# Editing a nanobody against a bacterial HPt domain-containing protein

The site on this bacterial HPt domain-containing protein is mostly helical, with leucines interspersed among acidic and basic side chains. A binder must therefore cover nonpolar surface while leaving the neighbouring charges either paired or exposed to water.

Target sequence: MSTEKIRVAIDPDLQDLIPGFLENRGKDLGKMREALLAEDLEILRSIGHSLKGVGGGYGFHRISEIGAAIETSAKAGDLDSITPQLDNLADYLERLEVVYE

Starting nanobody (VHH) sequence: QVQLVESGGGLVQPGGSLRLSCAASGRAFDSPEMNWVRQPPGKGLEWVSGILRKNGITTYADSVEGRFTIIRDNDKKMVYLQMTSLKTEDTAVYYCARTGFGYYGLLYEGQGTQVTVSS

The predicted pose of the binder on its target:
């Protein structure tokens, strides 16, 4: 586990939206933990697709990358490849430090 | 090996409350995410709740949202699950689980603690 922060510069016009956006990403992580234990590929695919679409719009490109990988793995039925992506999301959210520039 | 030790389970009537404790030793408490999972009798594991270490974002399975609260106490290196309005379907062995970069997925290291909700 790294203690280094991941600094992301976000448009100040989005500042009021960011706390809710990040809270929703934590909820997505919890839902995917639930779906993974239940082996529910469709929920994993759907949330992966959503993460792929929303991350870039706010400037969190790593979230979009993780979402795309989850969606692709879920379409292929590959639960094993999804497990590390959930851990990557948790690590990103823990280390993330938003700055407004 | 890193250890997570669960306690606080017991027999309780429907509508009752319990608080489960998870004591983390070694580097387990530094994991980015701590979780509770449970295994109902004769069934597979169900995810219950999670909490992120740094920002404290909490998440819950739909079946427990509004009734259970996950709590992280950094001073005592403890994670708790405060359970209220307990139902018979909450009967399960409850496990504390963590994540870490040296391991993918949720790690279940303890024996768990039994919660039995019965009249």
């Amino acid at each position: 586990m790294s203690t280094e922060k991941i600094r992301v510069a976000i448009d100040p016009d989005l500042q009021d939206l960011i706390p809710g956006f990040l809270e929703n990403r934590g909820k997505d992580l919890g839902k995917m933990r639930e779906a993974l234990l239940a082996e529910d590929l469709e929920i994993l695919r759907s949330i992966g697709h959503s993460l792929k679409g929303v991350g870039g719009g706010y400037g969190f490109h790593r979230i979009s990358e993780i979402g795309a990988a989850i969606e692709t793995s879920a379409k292929a039925g590959d639960l094993d490849s999804i497990t590390p992506q959930l851990d990557n999301l948790a690590d990103y959210l823990e280390r993330l430090e938003v700055v407004y520039e | 090996q890193v250890q997570l030790v669960e306690s606080g389970g017991g027999l309780v009537q429907p509508g009752g409350s319990l608080r489960l404790s998870c004591a983390a030793s070694g580097r387990a408490f530094d994991s980015p995410e701590m979780n509770w999972v449970r295994q109902p009798p004769g069934k597979g594991l169900e995810w219950v709740s999670g909490i992120l270490r740094k920002n404290g974002i909490t998440t819950y399975a739909d079946s427990v949202e509004g009734r259970f609260t996950i709590i992280r106490d950094n001073d005592k290196k403890m994670v708790y699950l405060q359970m209220t309005s307990l139902k018979t379907e909450d009967t399960a062995v409850y496990y504390c689980a963590r994540t870490g970069f040296g391991y993918y997925g949720l790690l279940y290291e303890g024996q768990g603690t039994q919660v039995t909700v019965s009249s």

Residues are numbered sequentially along each chain, rather than by an antibody scheme, and every edit is made in the binder. All structures and outcomes here are computed predictions, and none has been checked by experiment.

## 1. L52->F

With L52->F, the modelled interface deteriorates sharply from the starting design. Binder L52 lies at the edge of contact with target L29, A90 and L93, whereas the phenylalanine design cannot be placed reliably on the target. The ring may be too bulky for this nonpolar patch, and leucine stays.

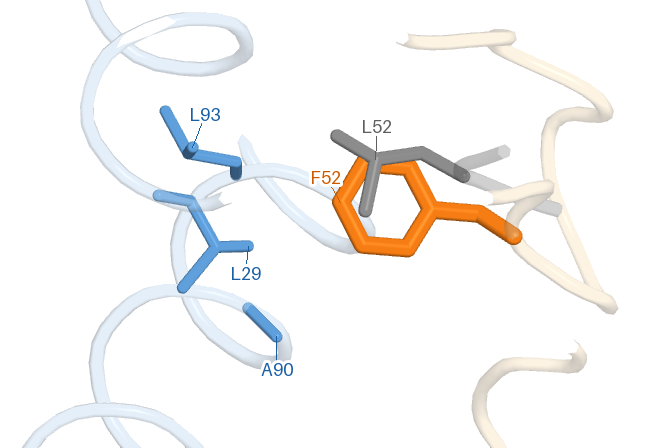
L52->F beside target L29, A90 and L93, with the old side chain in gray, the new one in orange and target residues in blue. These views use one predicted model apiece and draw its polar contacts as dashes; the discussion ignores those that don't recur across predictions.

## 2. F101->Y

F101->Y performs about as well in silico as the starting design and is not kept. Binder F101 rests against target M1, but tyrosine finds no stable partner. Binder Y104 also leaves target P84 and D87, and the G105 backbone loses its hydrogen bond to that aspartate. The contacts do not explain why these losses cost so little.

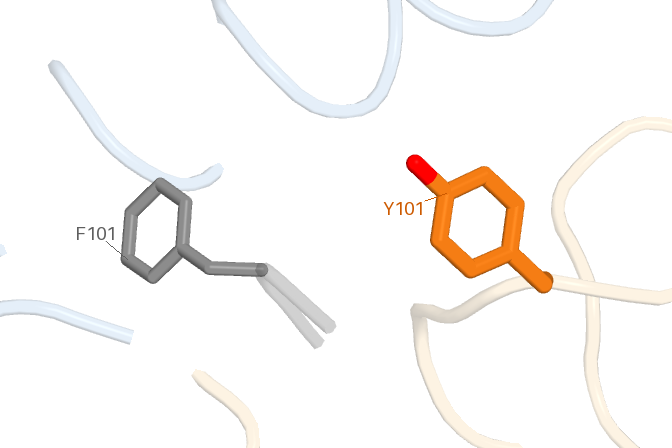
F101->Y, with the old binder superimposed on the new pose.

## 3. Y103->R

Y103->R is expected to give a stronger binder than the starting design. Tyrosine only grazes target D87, while arginine lies against target L37 and forms a salt bridge with E39. Its aliphatic stem and charged tip suit a leucine next to an acid.

Binder Y104 shifts from target P84 and D87 to L36 and L37, binder L45 also meets L37, and binder G105 loses its backbone hydrogen bond to D87. The gain may owe as much to this rearrangement as to the charge pair. This becomes the best design so far.

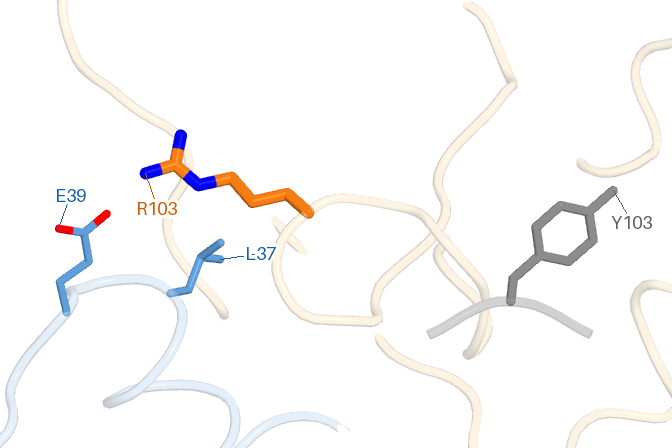
Y103->R with target L37 and E39, the old binder superimposed on the new pose.

## 4. R103->K

R103->K leaves the design level with the best design so far. Lysine loses the contact with target L37 and the salt bridge, only brushing E39, and binder L106 parts from target R33. Arginine's particular contacts thus seem dispensable, although it is retained.

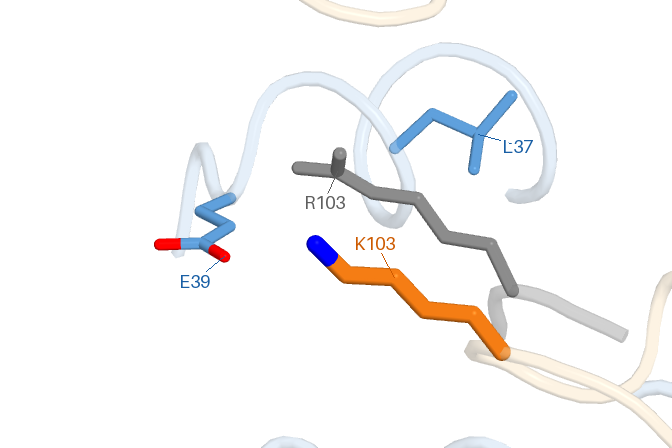
R103->K with target L37 and E39.

## 5. K54->R

Predicted binding is essentially unchanged by K54->R. Binder K54 contacts target E94 and hydrogen-bonds to the L96 backbone, but sits near the like charge of target K5. Arginine keeps the E94 contact and bonds to that residue's backbone instead. The exchange appears even, and lysine stays.

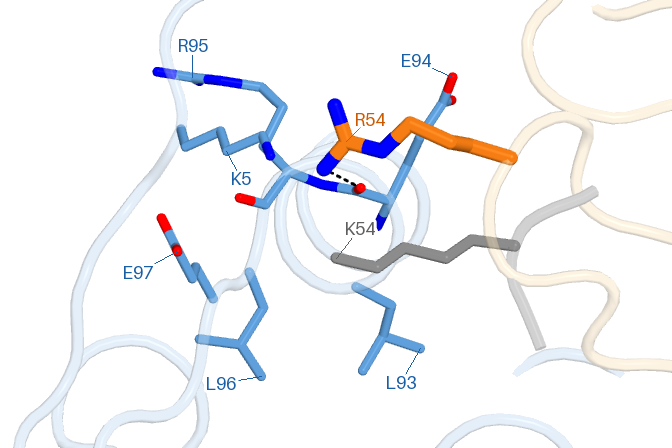
K54->R with target K5 and L93 through E97.

## 6. N55->G

The modelled interface improves with N55->G. Neither residue contacts the target consistently, and binder L52 loosens against target L93, so the contacts do not explain the gain. Glycine may let this loop turn with less strain. The best design so far now carries Y103->R + N55->G.

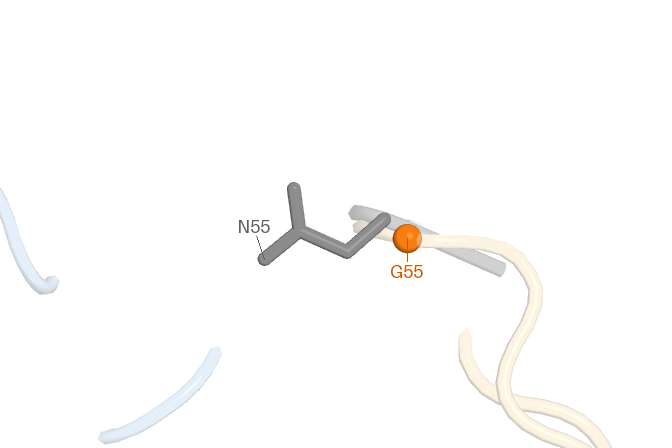
N55->G in the binder.

## 7. L52->F

In this background, L52->F underperforms the best design so far in silico. Leucine skims target G26, L29 and L93, while phenylalanine presses against L29, A90 and L93, and binder R53 and K54 gain backbone hydrogen bonds to target E94. However, binder E33 loses target L29, and binder I57 loses target E23 and G26. The ring seems to gain its contacts at its neighbours' expense, and the edit is dropped.

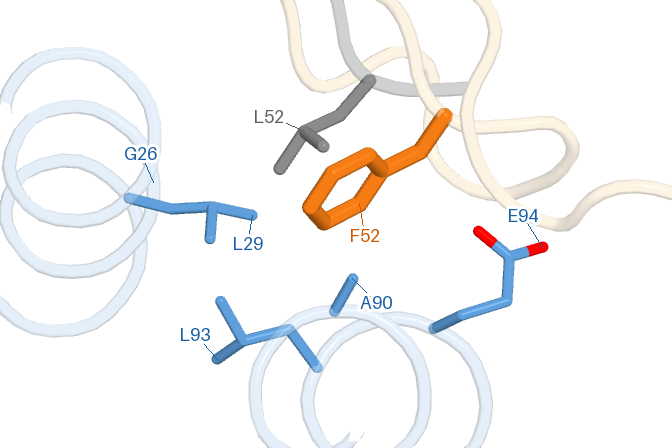
L52->F with target G26, L29, A90, L93 and E94.

## 8. T58->N

T58->N is expected to make a much weaker binder and is discarded. Threonine lightly touches target K27, and asparagine has no lasting contact. Binder I57 loses target E23, while binder T59 trades target G30 for G26. The β-branched threonine may hold this strand in the shape its neighbours need.

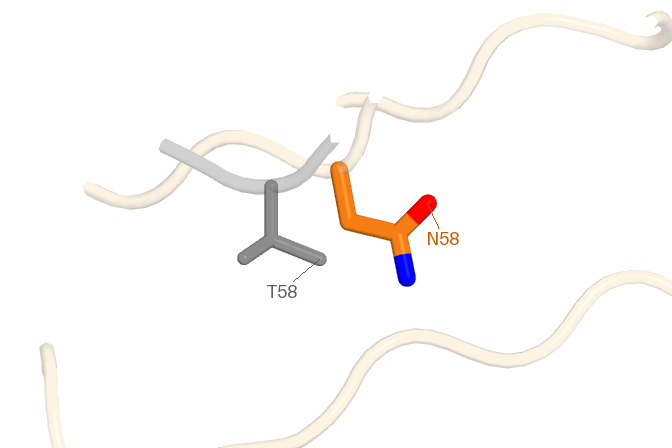
T58->N in the binder.

## 9. T99->Y

With T99->Y, the modelled interface deteriorates. Threonine makes marginal contact with target R33 and D87, whereas tyrosine lies against D87. The added contact does not account for the decline, though a large ring could deprive the aspartate of water. Threonine stays.

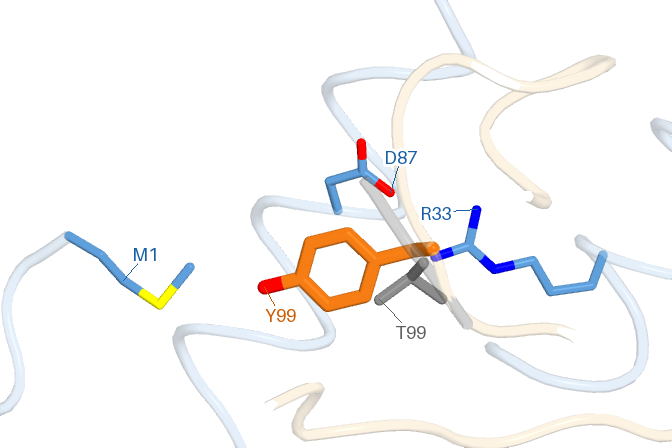
T99->Y with target M1, R33 and D87.

## 10. T58->P

T58->P underperforms the best design so far by a wide margin in silico and is dropped. The light contact with target K27 disappears, and binder I57 loses target G26. Proline restricts the backbone and lacks an amide hydrogen, so it may, like asparagine, disturb a strand that threonine supports.

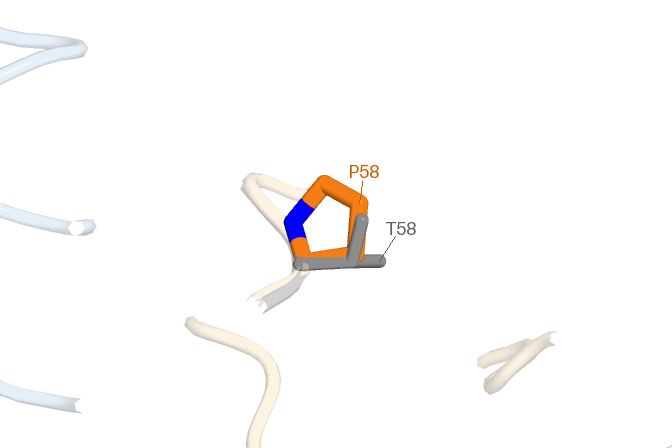
T58->P in the binder.

## 11. G105->P

A far weaker binder is predicted for G105->P. Binder G105 sits just within reach of target R33, T83 and D87, while the proline design has no dependable bound arrangement. The loop probably needs glycine's small size or backbone freedom, and glycine is retained.

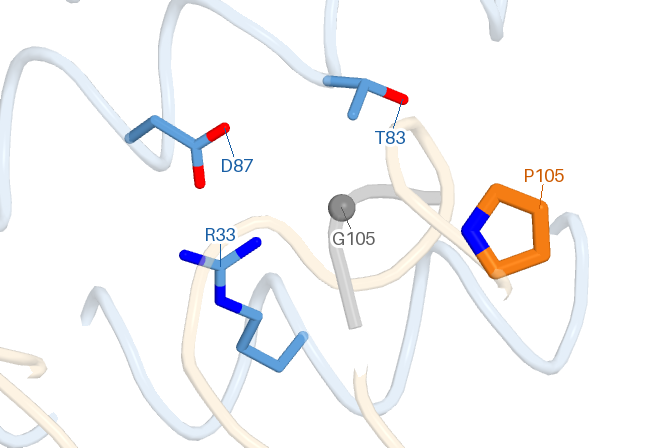
G105->P superimposed on the earlier design's pose, with target R33, T83 and D87.

## 12. F101->G

F101->G outperforms the best design so far in silico. By this stage binder F101 has no persistent target contact, and glycine makes none, so the contacts offer no explanation. Removing an unused ring, which the earlier tyrosine preserved, may help the loop settle. The edit is carried forward with Y103->R + N55->G.

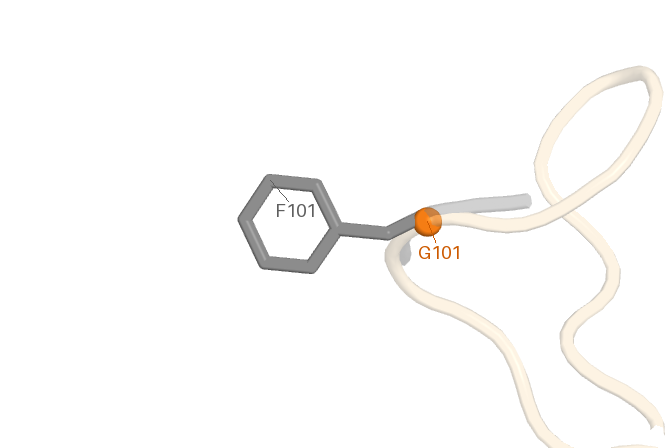
F101->G in the binder.

## 13. L106->I

L106->I makes no appreciable difference to predicted binding. Leucine rests against target R33, whereas isoleucine only grazes it, suggesting that a close fit here contributes little. Leucine stays.

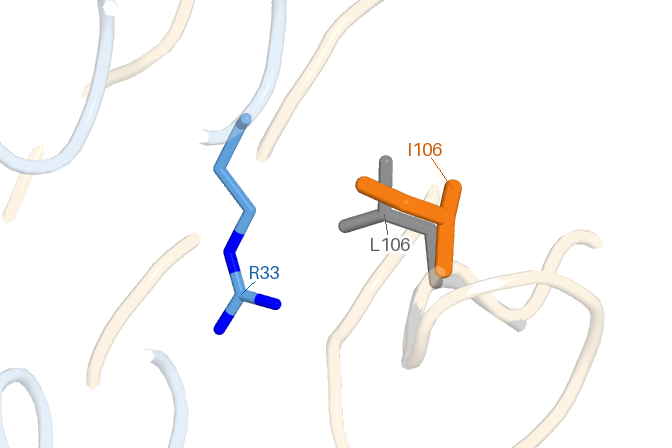
L106->I with target R33.

## 14. R103->Y

The reversion R103->Y roughly matches the best design so far in silico. Tyrosine gives up the salt bridge and only skims target L37 and E39, and binder E33 fits less closely against target R33. Unlike the starting tyrosine, it lies near E39 rather than target D87, so the loop may now hold this placement without arginine. R103 is nevertheless retained.

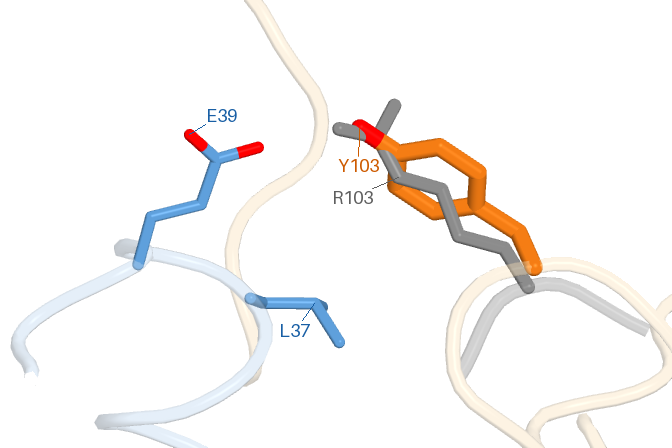
R103->Y with target L37 and E39.

## 15. L52->F

With both new glycines present, L52->F is expected to weaken binding. Phenylalanine firms up leucine's light contacts with target L29 and L93, and binder K54 gains a backbone hydrogen bond to target E94. Binder T58 and Y60, however, lose their backbone hydrogen bonds to target K27 and K31 respectively, and binder T59 leaves K31. Extra bulk again appears to displace the adjoining strand, so leucine stays.

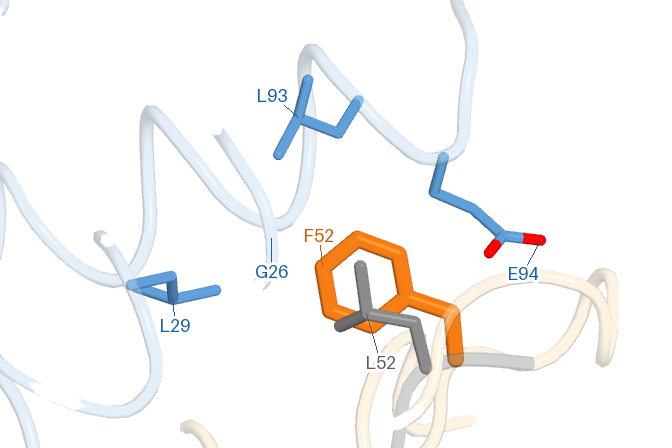
L52->F with target G26, L29, L93 and E94.

## 16. T99->E

T99->E underperforms in silico and is not kept. Glutamate lies against target D87, which threonine only approaches. Binder G105 gains a backbone hydrogen bond to target R33, but binder Y104 loses target E39 and L79. Repulsion between the acids may contribute, although the decline with neutral tyrosine points to size as a shared cause.

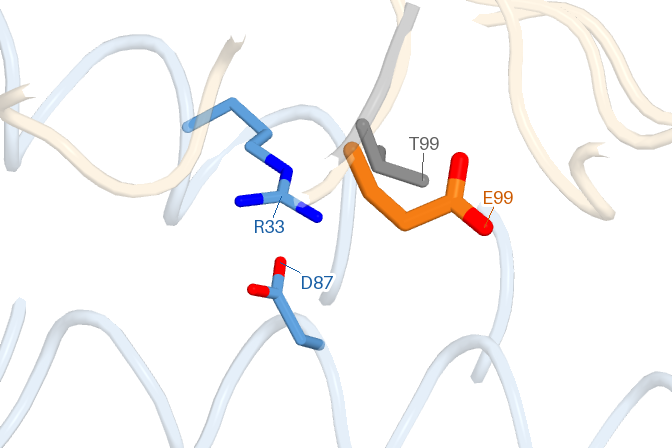
T99->E with target R33 and D87.

## 17. I57->D

The modelled interface deteriorates greatly with I57->D. Isoleucine covers target E23 and G26, whereas aspartate scarcely reaches E23. Binder T58 loses its backbone hydrogen bond to target K27, and binder T59 and L45 separate from target K31 and L37 respectively. Replacing a nonpolar contact with an acid beside a glutamate probably unseats the strand. Isoleucine stays.

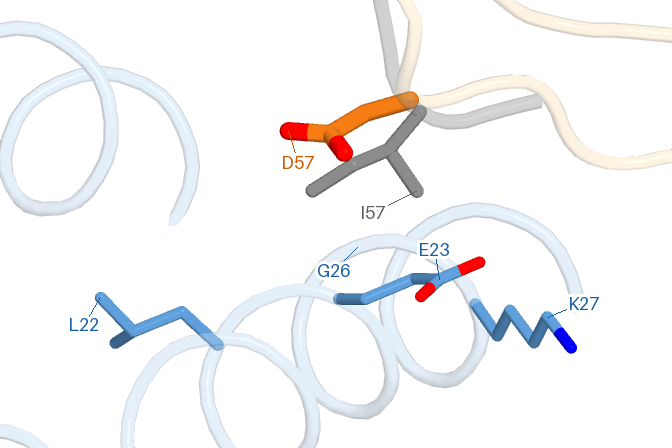
I57->D with target L22, E23, G26 and K27.

## 18. R27->K

R27->K leaves the modelled interface about as good as before. Binder R27 has only a glancing contact with target M1, and lysine has no regular partner, as expected of a peripheral position. The edit is not carried forward.

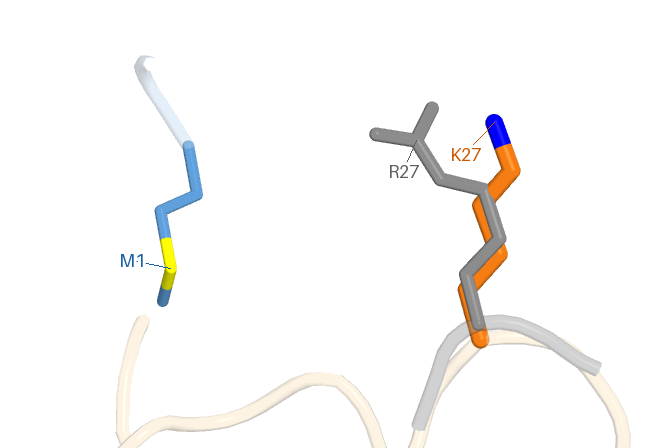
Binder R27->K with target M1.

## The final design and the target's preferences

The best design overall carries N55->G + F101->G + Y103->R. It is expected to be a much stronger binder than the starting design, and its interface is predicted with confidence.

Final sequence: QVQLVESGGGLVQPGGSLRLSCAASGRAFDSPEMNWVRQPPGKGLEWVSGILRKGGITTYADSVEGRFTIIRDNDKKMVYLQMTSLKTEDTAVYYCARTGGGRYGLLYEGQGTQVTVSS

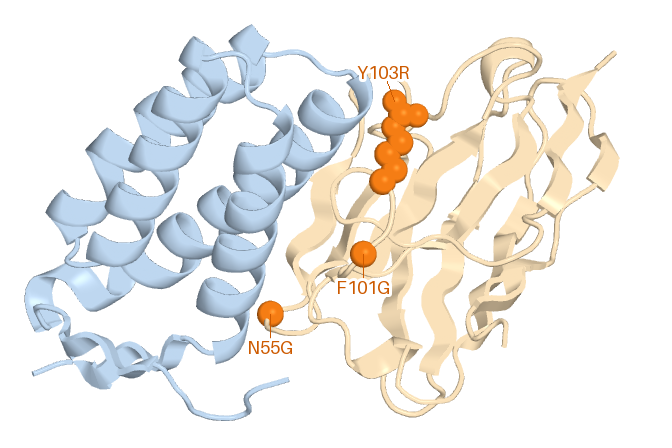
The final complex, with the target in pale blue, the binder in pale orange and the side chains that differ from the start as orange spheres.

The predictions favor a binder that lays residues 57 to 60 along the target helix from E23 to K31. Nonpolar I57 covers target E23 and G26, T59 meets target K27, G30 and K31, and the T58 and Y60 backbones hydrogen-bond to those two lysines. Further along, binder W47 covers target G30, R33 and E34, and binder L45 meets L37. Binder Y104 lies among target L36, L37 and L79 and hydrogen-bonds to E39.

Complementary charges surround these contacts, pairing binder E33, R53, D62 and R103 with target R33, E94, K31 and E39 respectively. Of these four binder positions, only 103 is varied here, and it tolerates lysine and, in the later background, tyrosine.

The predictions also favor leucine at binder position 52, threonine at 58 and 99, and glycine at 55, 101 and 105, probably for fit and backbone shape. They disfavor phenylalanine at 52, aspartate at 57, asparagine or proline at 58, larger side chains at 99 and proline at 105. On this surface, added bulk can create new contacts and still give a poorer modelled interface.